Designing a minibinder against a putative pterin-4-alpha-carbinolamine dehydratase

We start with a 76-residue minibinder that lays a strand and a helix against its target, a putative pterin-4-alpha-carbinolamine dehydratase from Verrucomicrobiota. Every structure here is computed, and so is every verdict on whether binding rises, falls or holds; nothing is measured.

The starting design: NSYMRVRIYDPYDDAYYALELDKKKGRYRIRRISKGGVEEIFGKVKPKSKKNRKYYYYIFIYLINKILYKIAKKKQ

The target: MDPMPAPEIRAAMAKLDAWHRRGSLIHREYTFGDFPLAIAFVNAVAAAAESALHHPDIDIRWNRVRLALTTHDAGGLTELDFVLAARCDALAKPGSSVSRRAPGPRPAGKTPGRGARRRPR

The predicted pose of the binder on its target:
């Protein structure tokens, strides 16, 4: 299994709003209203990861959950990382379900508030 | 990936749990790291037979939740 070339990574990153690349991995921090919501998210991510047979690193600090994705067998990023990243984003927003088959560029509902506590990593 | 790594921060003790699962080898490891050092904590799992391979992930998730709820209980 080979890692994605840089142009493909760039295109895949452009479809994600709050994910950041760090060398051979991508990461995102999610902030929830309380600890039970963060726990529910972690369990949903765990189920999705097992279904995909691809697992993130998970860091849990009360209501803040940080996910990091890479494909160790490839020595870098693959489509599996980006597919799971998008799935995790959907799991974080359970109240919004739209059956339009719009290509990834839905109106950029992204705002600058990316897990406000993120330091430059 | 056949590896899964989870860190859980316990703010009440200023410590964290480092949990690692290697699904391919059927192993997991749980450590608690604090100012006092590193403490090994192990779940009780019998990793032999095909049934154990199907349940390693479930047991690992159960242990994660047990730790999370123990921390949640400290706030109460």
């Amino acid at each position: 299994m080979d890692p994605m070339p840089a142009p493909e990574i760039r295109a895949a990153m452009a479809k994600l709003d709050a994910w950041h690349r760090r060398g051979s991995l991508i990461h995102r921090e999610y902030t929830f209203g309380d600890f039970p919501l963060a726990i529910a998210f972690v369990n949903a991510v765990a189920a999705a990861a097992e279904s995909a047979l691809h697992h993130p690193d998970i860091d849990i600090r009360w209501n803040r959950v940080r996910l990091a994705l890479t494909t160790h067998d490839a020595g870098g990023l693959t489509e599996l990382d980006f597919v799971l990243a998008a799935r995790c984003d959907a799991l974080a927003k359970p109240g919004s379900s739209v059956s339009r088959r719009a290509p990834g560029p839905r109106p950029a509902g992204k705002t600058p508030g990316r897990g406000a506590r993120r330091r430059p990593r | 990936n056949s590896y899964m790594r989870v860190r859980i921060y316990d703010p009440y003790d200023d410590a964290y749990y480092a949990l690692e699962l290697d699904k391919k080898k059927g192993r997991y490891r749980i450590r608690r790291i604090s100012k006092g050092g590193v403490e090994e904590i192990f779940g009780k799992v019998k990793p032999k037979s095909k049934k154990n391979r199907k349940y390693y992930y479930y047991i690992f998730i159960y242990l994660i939740n047990k730790i999370l709820y123990k921390i949640a209980k400290k706030k109460q």

The binder's first strand pairs with a target strand, with R5, R7 and Y9 making backbone hydrogen bonds to target I58 and I60. Binder M4, V6 and I8 rest on those same isoleucines. Along the binder's helix, Y57 and I61 meet target A46, N65 hydrogen-bonds to target N43, and L68, Y69, I71, A72 and K75 cover a hydrophobic surface that includes target F35, I39 and W62. From the binder's loops, N1 reaches target H54, H55, T70 and H72, while K23 forms a salt bridge with target E50. As we go, residues belong to the binder unless marked as the target's.

1. Our first candidate, A72→Y, is predicted to boost binding. Alanine, near the end of the helix, touches only target F35. Tyrosine keeps that contact and extends to target P36 and W62, so the gain probably comes from laying a broad ring against a patch that is itself made of rings. This becomes the best design so far, and we carry Y72 forward.

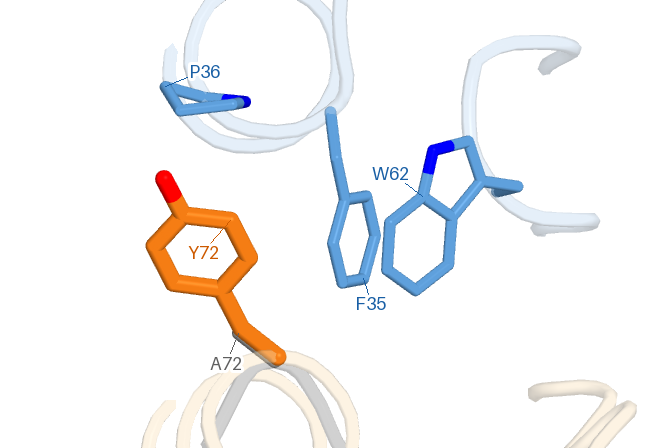
A72→Y beside target F35, P36 and W62, with the old side chain in gray, the new one in orange and the target's residues in blue. These views use one predicted model apiece and draw its polar contacts as dashes; a bond that most other predictions lack is treated as absent in the text.

2. At the amino terminus, N1→Q is predicted to be tolerated. The longer amide keeps the backbone hydrogen bonds to target H54 and H55, and trades bonds to the backbone of target T70 and H72 for others to target H55 and H72. One polar arrangement seems as good as another, and we keep N1.

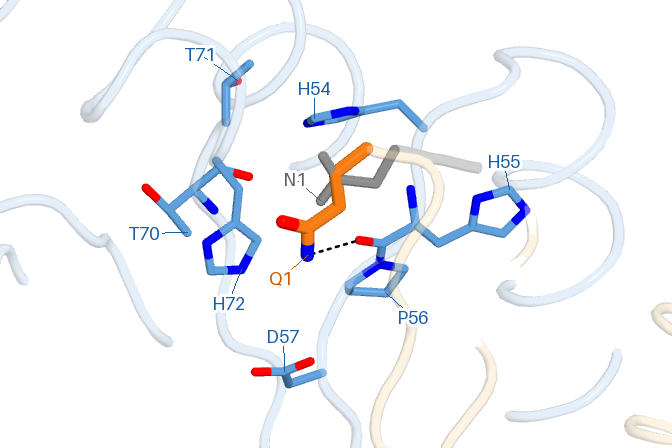
N1→Q among target H54, H55, T70 and H72.

3. Next comes M4→F + N52→D + Y72→I, which is predicted to diminish binding sharply. On the strand, F4 touches target H55 but loses target I58, and on the helix I72 retains only target F35. Loop position 52 has no steady contact either way, while N1 loses hydrogen bonds. Uncovering target P36 and W62 is a plausible cost, but we cannot separate the three substitutions.

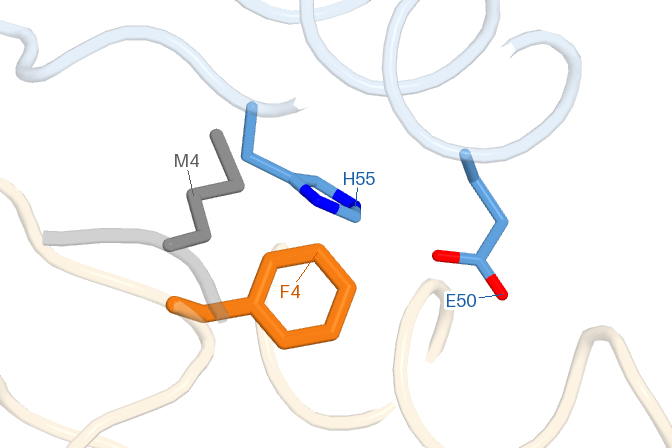
M4→F near target E50 and H55, with the old binder laid onto the new pose.

4. R7→P, in the middle of the first strand, is predicted to be severely damaging. R7 makes backbone hydrogen bonds with target I58 and I60 and lies against target D59; with proline, the binder cannot be placed reliably. Proline has no amide hydrogen to donate and restricts the backbone, so it probably breaks the strand pairing.

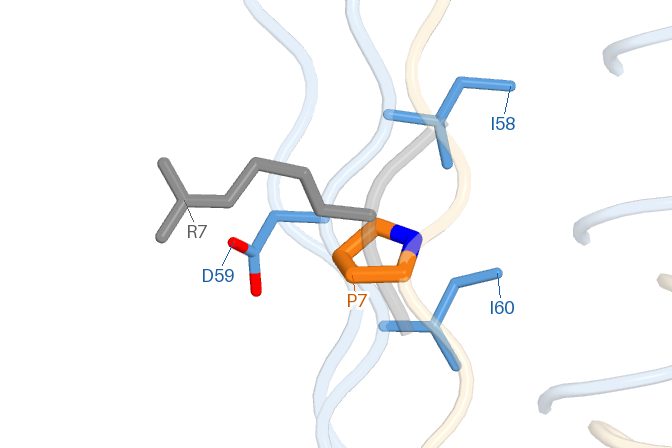
R7→P opposite target I58, D59 and I60, with the variant laid onto the earlier design's pose.

5. With Y72→K, binding is predicted to diminish greatly. Where tyrosine covers target F35, P36 and W62, lysine finds no lasting partner. The binder shifts, and Y57 and N65 lose their hydrogen bonds to target A46 and N43. A flexible, charged side chain appears poorly suited to holding the helix on this hydrophobic patch.

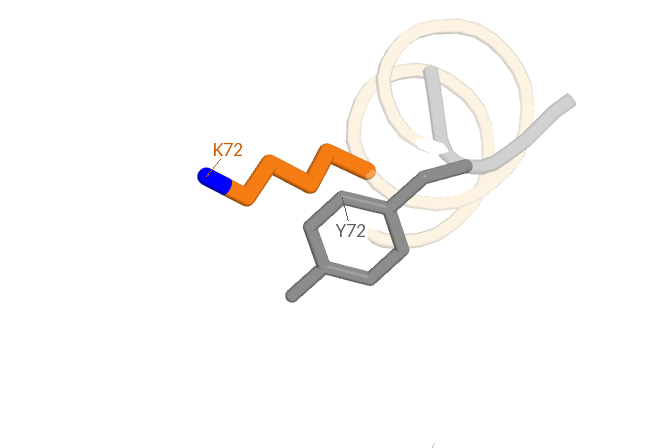
Y72→K, with the old binder laid onto the new pose and no target residue near enough to draw.

6. Three helix substitutions, Y57→F + I61→R + I71→A, are together predicted to be highly damaging. The binder moves, and position 57 leaves target A46, E50 and H55 for target N43. R61 loses touch with target A46, as does A71 with target W62. Adding a charge at one nonpolar contact while trimming another may unseat the helix, though no single substitution can take the blame.

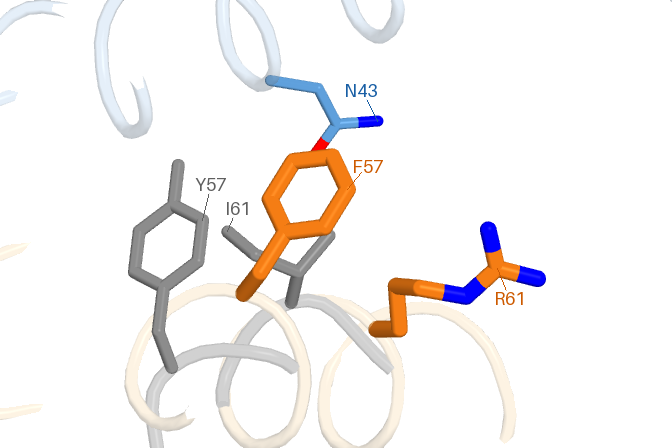
Y57→F + I61→R near target N43, with the old binder laid onto the new pose.

7. The candidate V6→A + R7→M + L68→F is predicted to diminish binding steeply. A6 only grazes target I58, M7 preserves the strand pairing and adds target R61, and F68 exchanges target I60 for target P36. The binder shifts, gaining polar contacts to target E50 while N1 loses hydrogen bonds. Poorer coverage of the target's two strand isoleucines may outweigh the new contacts.

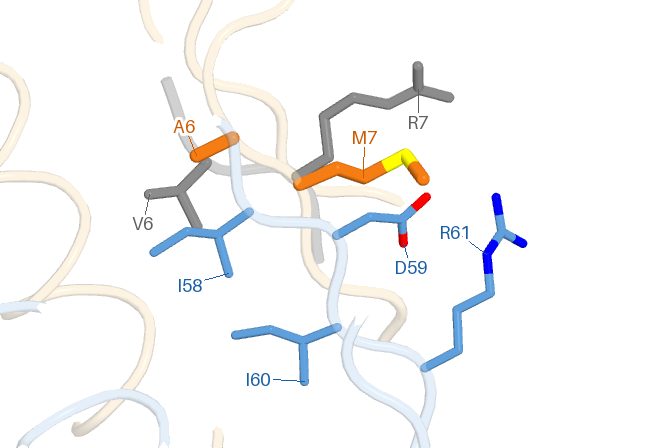
V6→A + R7→M along target I58, D59, I60 and R61.

8. Now take V6→M + I8→N + N65→G, which is predicted to be very damaging. The original residues contact target I58, I60 and N43, respectively. The candidate has no dependable bound arrangement, so we have no new contacts to read. On general grounds, asparagine puts a polar group in a greasy seam, methionine may crowd it, and glycine tends to destabilize a helix.

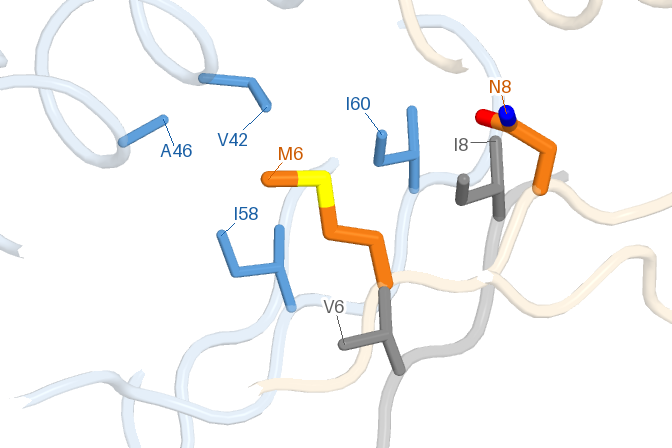
V6→M + I8→N near target V42, A46, I58 and I60.

9. On its own, Y57→A is predicted to diminish binding by a wide margin. Tyrosine lies across target A46, E50 and H55 and hydrogen-bonds to the backbone of target A46. Alanine keeps only the contact with target E50. Because the substitution stands alone, we can infer that this large side chain is an important anchor for the helix.

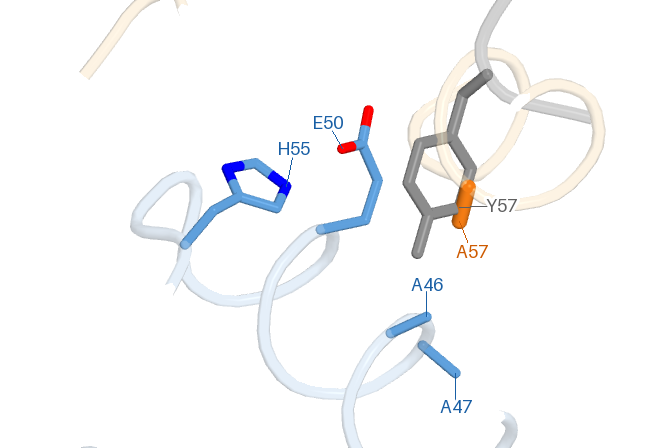
Y57→A facing target A46, A47, E50 and H55.

10. M4→H + I8→W + K75→L is predicted to be strongly damaging. Beforehand, M4 sits against target H55 and I58, I8 against target I60, and K75 against target W62. Afterwards, no trustworthy placement emerges, so contacts cannot tell us the cause. Tryptophan may be too bulky at position 8, or histidine too polar at position 4.

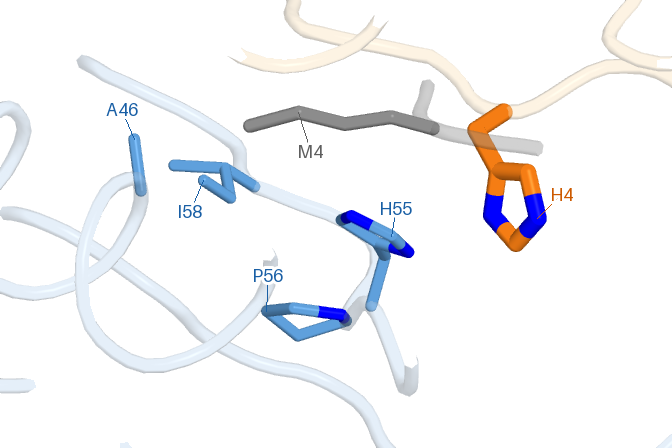
M4→H near target A46, H55, P56 and I58, with the variant laid onto the earlier design's pose.

11. For R5→H + R7→W + L68→I, binding is predicted to diminish drastically. The strand pairing survives, H5 adds hydrogen bonds to target D57, and W7 still lies on target D59. But the binder shifts, I68 no longer reaches target I60, and I71 leaves target W62. Candidate 7 also loses the contact between position 68 and target I60, which suggests that leucine's shape matters, although neither candidate isolates it.

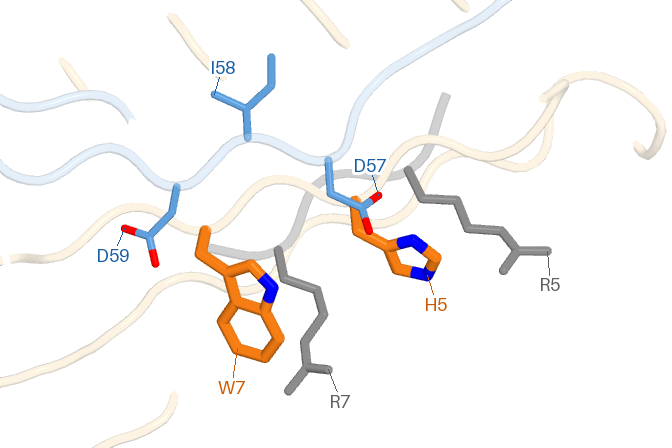
R5→H + R7→W across from target D57, I58 and D59.

12. In the helix, I61→F is predicted to leave binding about where it is. Phenylalanine rests on target A46 just as isoleucine does. There seems to be room for a larger hydrophobic side chain, but it finds no additional steady partner, and the best design so far keeps I61.

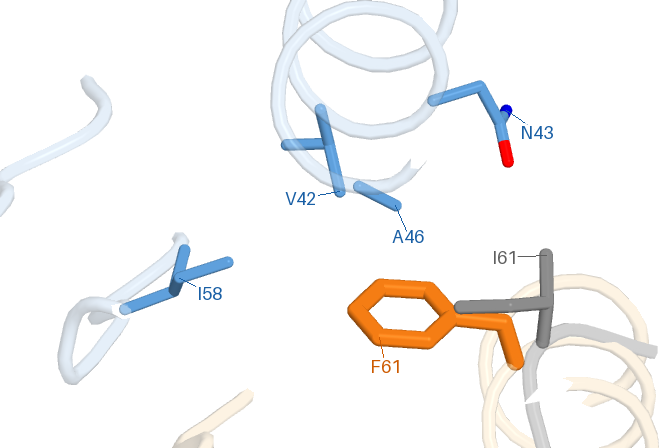
I61→F beside target V42, N43, A46 and I58.

13. The substitution Y72→L is predicted to be tolerated. Leucine gives up target W62 but holds target F35 and P36. Alanine, lysine and isoleucine all miss target P36 and all fare worse, although isoleucine comes with other substitutions. A hydrophobic side chain reaching that proline may therefore matter more than aromaticity itself. We stay with Y72.

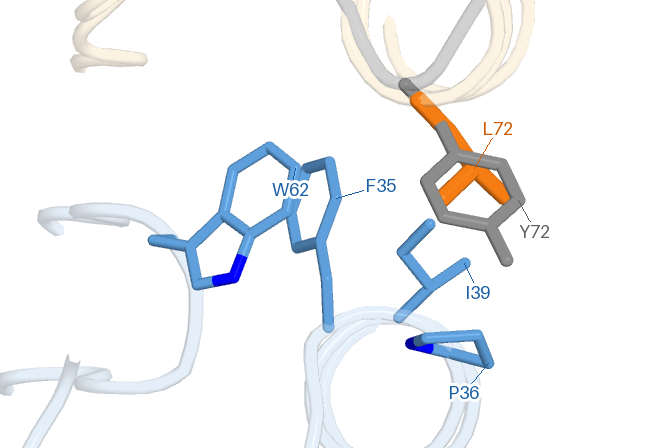
Y72→L beside target F35, P36, I39 and W62.

14. The combination M4→F + K23→Y + K75→F is predicted to be advantageous. F4 keeps target H55 and I58 and adds target A46. In the loop, Y23 replaces the salt bridge with hydrogen bonds to target E50 and H55, lying against both, while F75 takes over lysine's contact with target W62. Elsewhere, Y57 gains a bond to the backbone of target A47, N1 loses its bonds to target H54 and H55, and I8 leaves target I60. The rings plausibly cover these surfaces better than flexible chains do, but none earns the credit alone, and F4 also appears in candidate 3. This is now the best design so far.

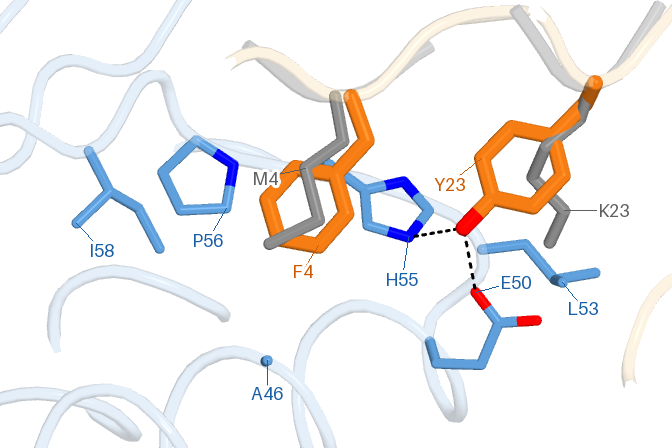
M4→F + K23→Y around target A46, E50, H55 and I58.

15. On that background, Y16→A + Y57→V + Q76→D is predicted to diminish binding. On the second strand, A16 loses tyrosine's hydrogen bond to target R61. V57 touches only target E50, giving up target A46 and A47, and terminal position 76 has no steady contact before or after. The salt bridge from R7 to target D59 and the hydrogen bond from Y23 to target E50 also go. Given candidate 9, the missing ring at 57 is the likeliest cause.

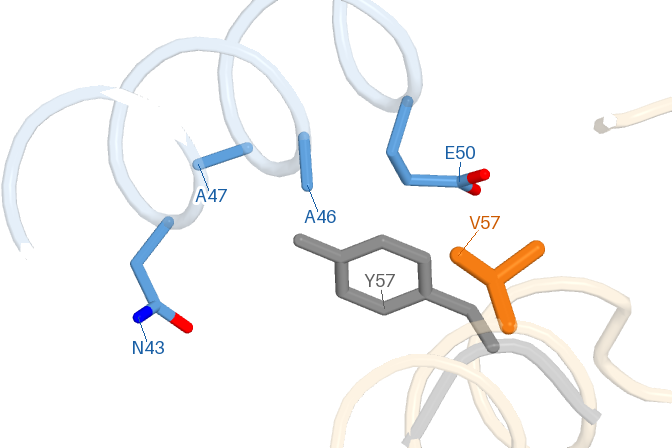
Y57→V facing target N43, A46, A47 and E50.

16. N1→Q + Y16→T + Y57→F is predicted to be neutral. Q1 hydrogen-bonds to target H54 in place of target H72, T16 lets go of target R61, and R7 loses its salt bridge. F57 cannot bond to the target backbone, yet still covers target A46 and E50. Set beside candidate 15, this suggests that the ring matters more than these polar contacts. We carry none of the three forward.

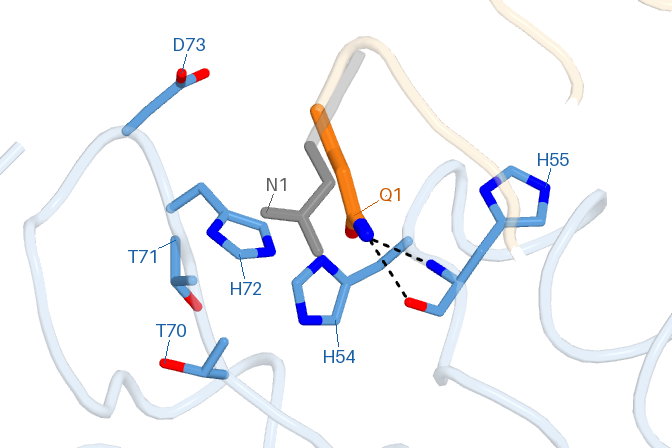
N1→Q near target H54, H55, H72 and D73.

17. With N1→Q + Y57→F + I61→M, predicted binding is essentially unchanged. Q1 and F57 behave as they do in the previous candidate, and M61 settles against target N43 and A46, which isoleucine only brushes. Since F57 is tolerated twice, the predicted damage in candidate 6 more likely involves R61 or A71, though the background differs. The best design so far stands.

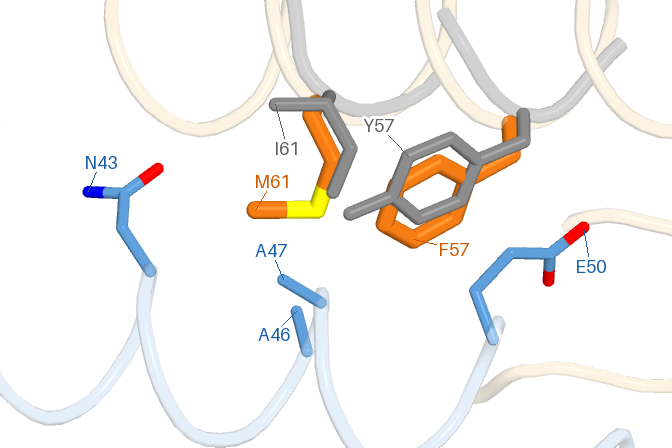
Y57→F + I61→M along target N43, A46, A47 and E50.

18. Near the start of the first strand, Y3→H is predicted to be tolerated. Either ring makes only glancing contact with target H55, as we might expect at the edge of an interface. F75 picks up a contact with target P112 without a clear predicted benefit, and we keep Y3.

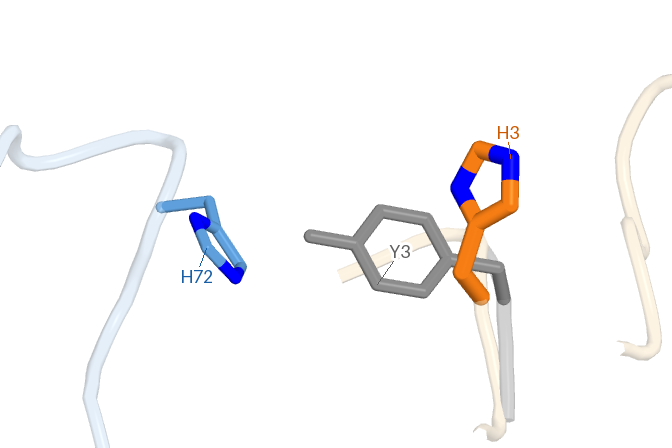
Y3→H with target H72 nearby.

The best design overall is candidate 14, which carries M4→F + K23→Y + A72→Y + K75→F relative to the start. It is predicted to bind better than the starting design, and its interface is modelled with confidence.

Its sequence: NSYFRVRIYDPYDDAYYALELDYKKGRYRIRRISKGGVEEIFGKVKPKSKKNRKYYYYIFIYLINKILYKIYKKFQ

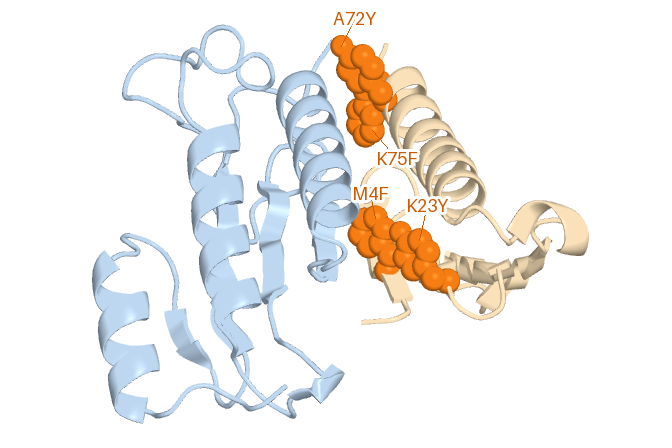
The whole final complex, with the target in pale blue, the binder in pale orange and the side chains that differ from the start as orange spheres.

So what does this target want? The predictions favor a binder strand whose positions 5, 7 and 9 pair through the backbone with target I58 and I60. Nonpolar side chains at 4 and 6 cover target I58, and arginines at 5 and 7 complement target D57 and D59, although the latter salt bridge appears dispensable.

On the helix, they favor an aromatic ring at 57, with its hydroxyl apparently optional, and tyrosine or leucine at 72 to span target F35 and P36. Position 61 accepts isoleucine, phenylalanine or methionine. F4, Y23 and F75 are favored as a group, the first two around target H55 and the last on target W62. V6, I8, N65, L68 and I71 are prudent to keep, though that evidence comes only from combined substitutions. Positions 1 and 3 allow some freedom.

The predictions argue against proline in the pairing strand, a small side chain at 57 and lysine at 72, and less certainly against polar or charged residues at 8 and 61. Above all, they favor keeping the strand paired and the helix anchored at both 57 and 72.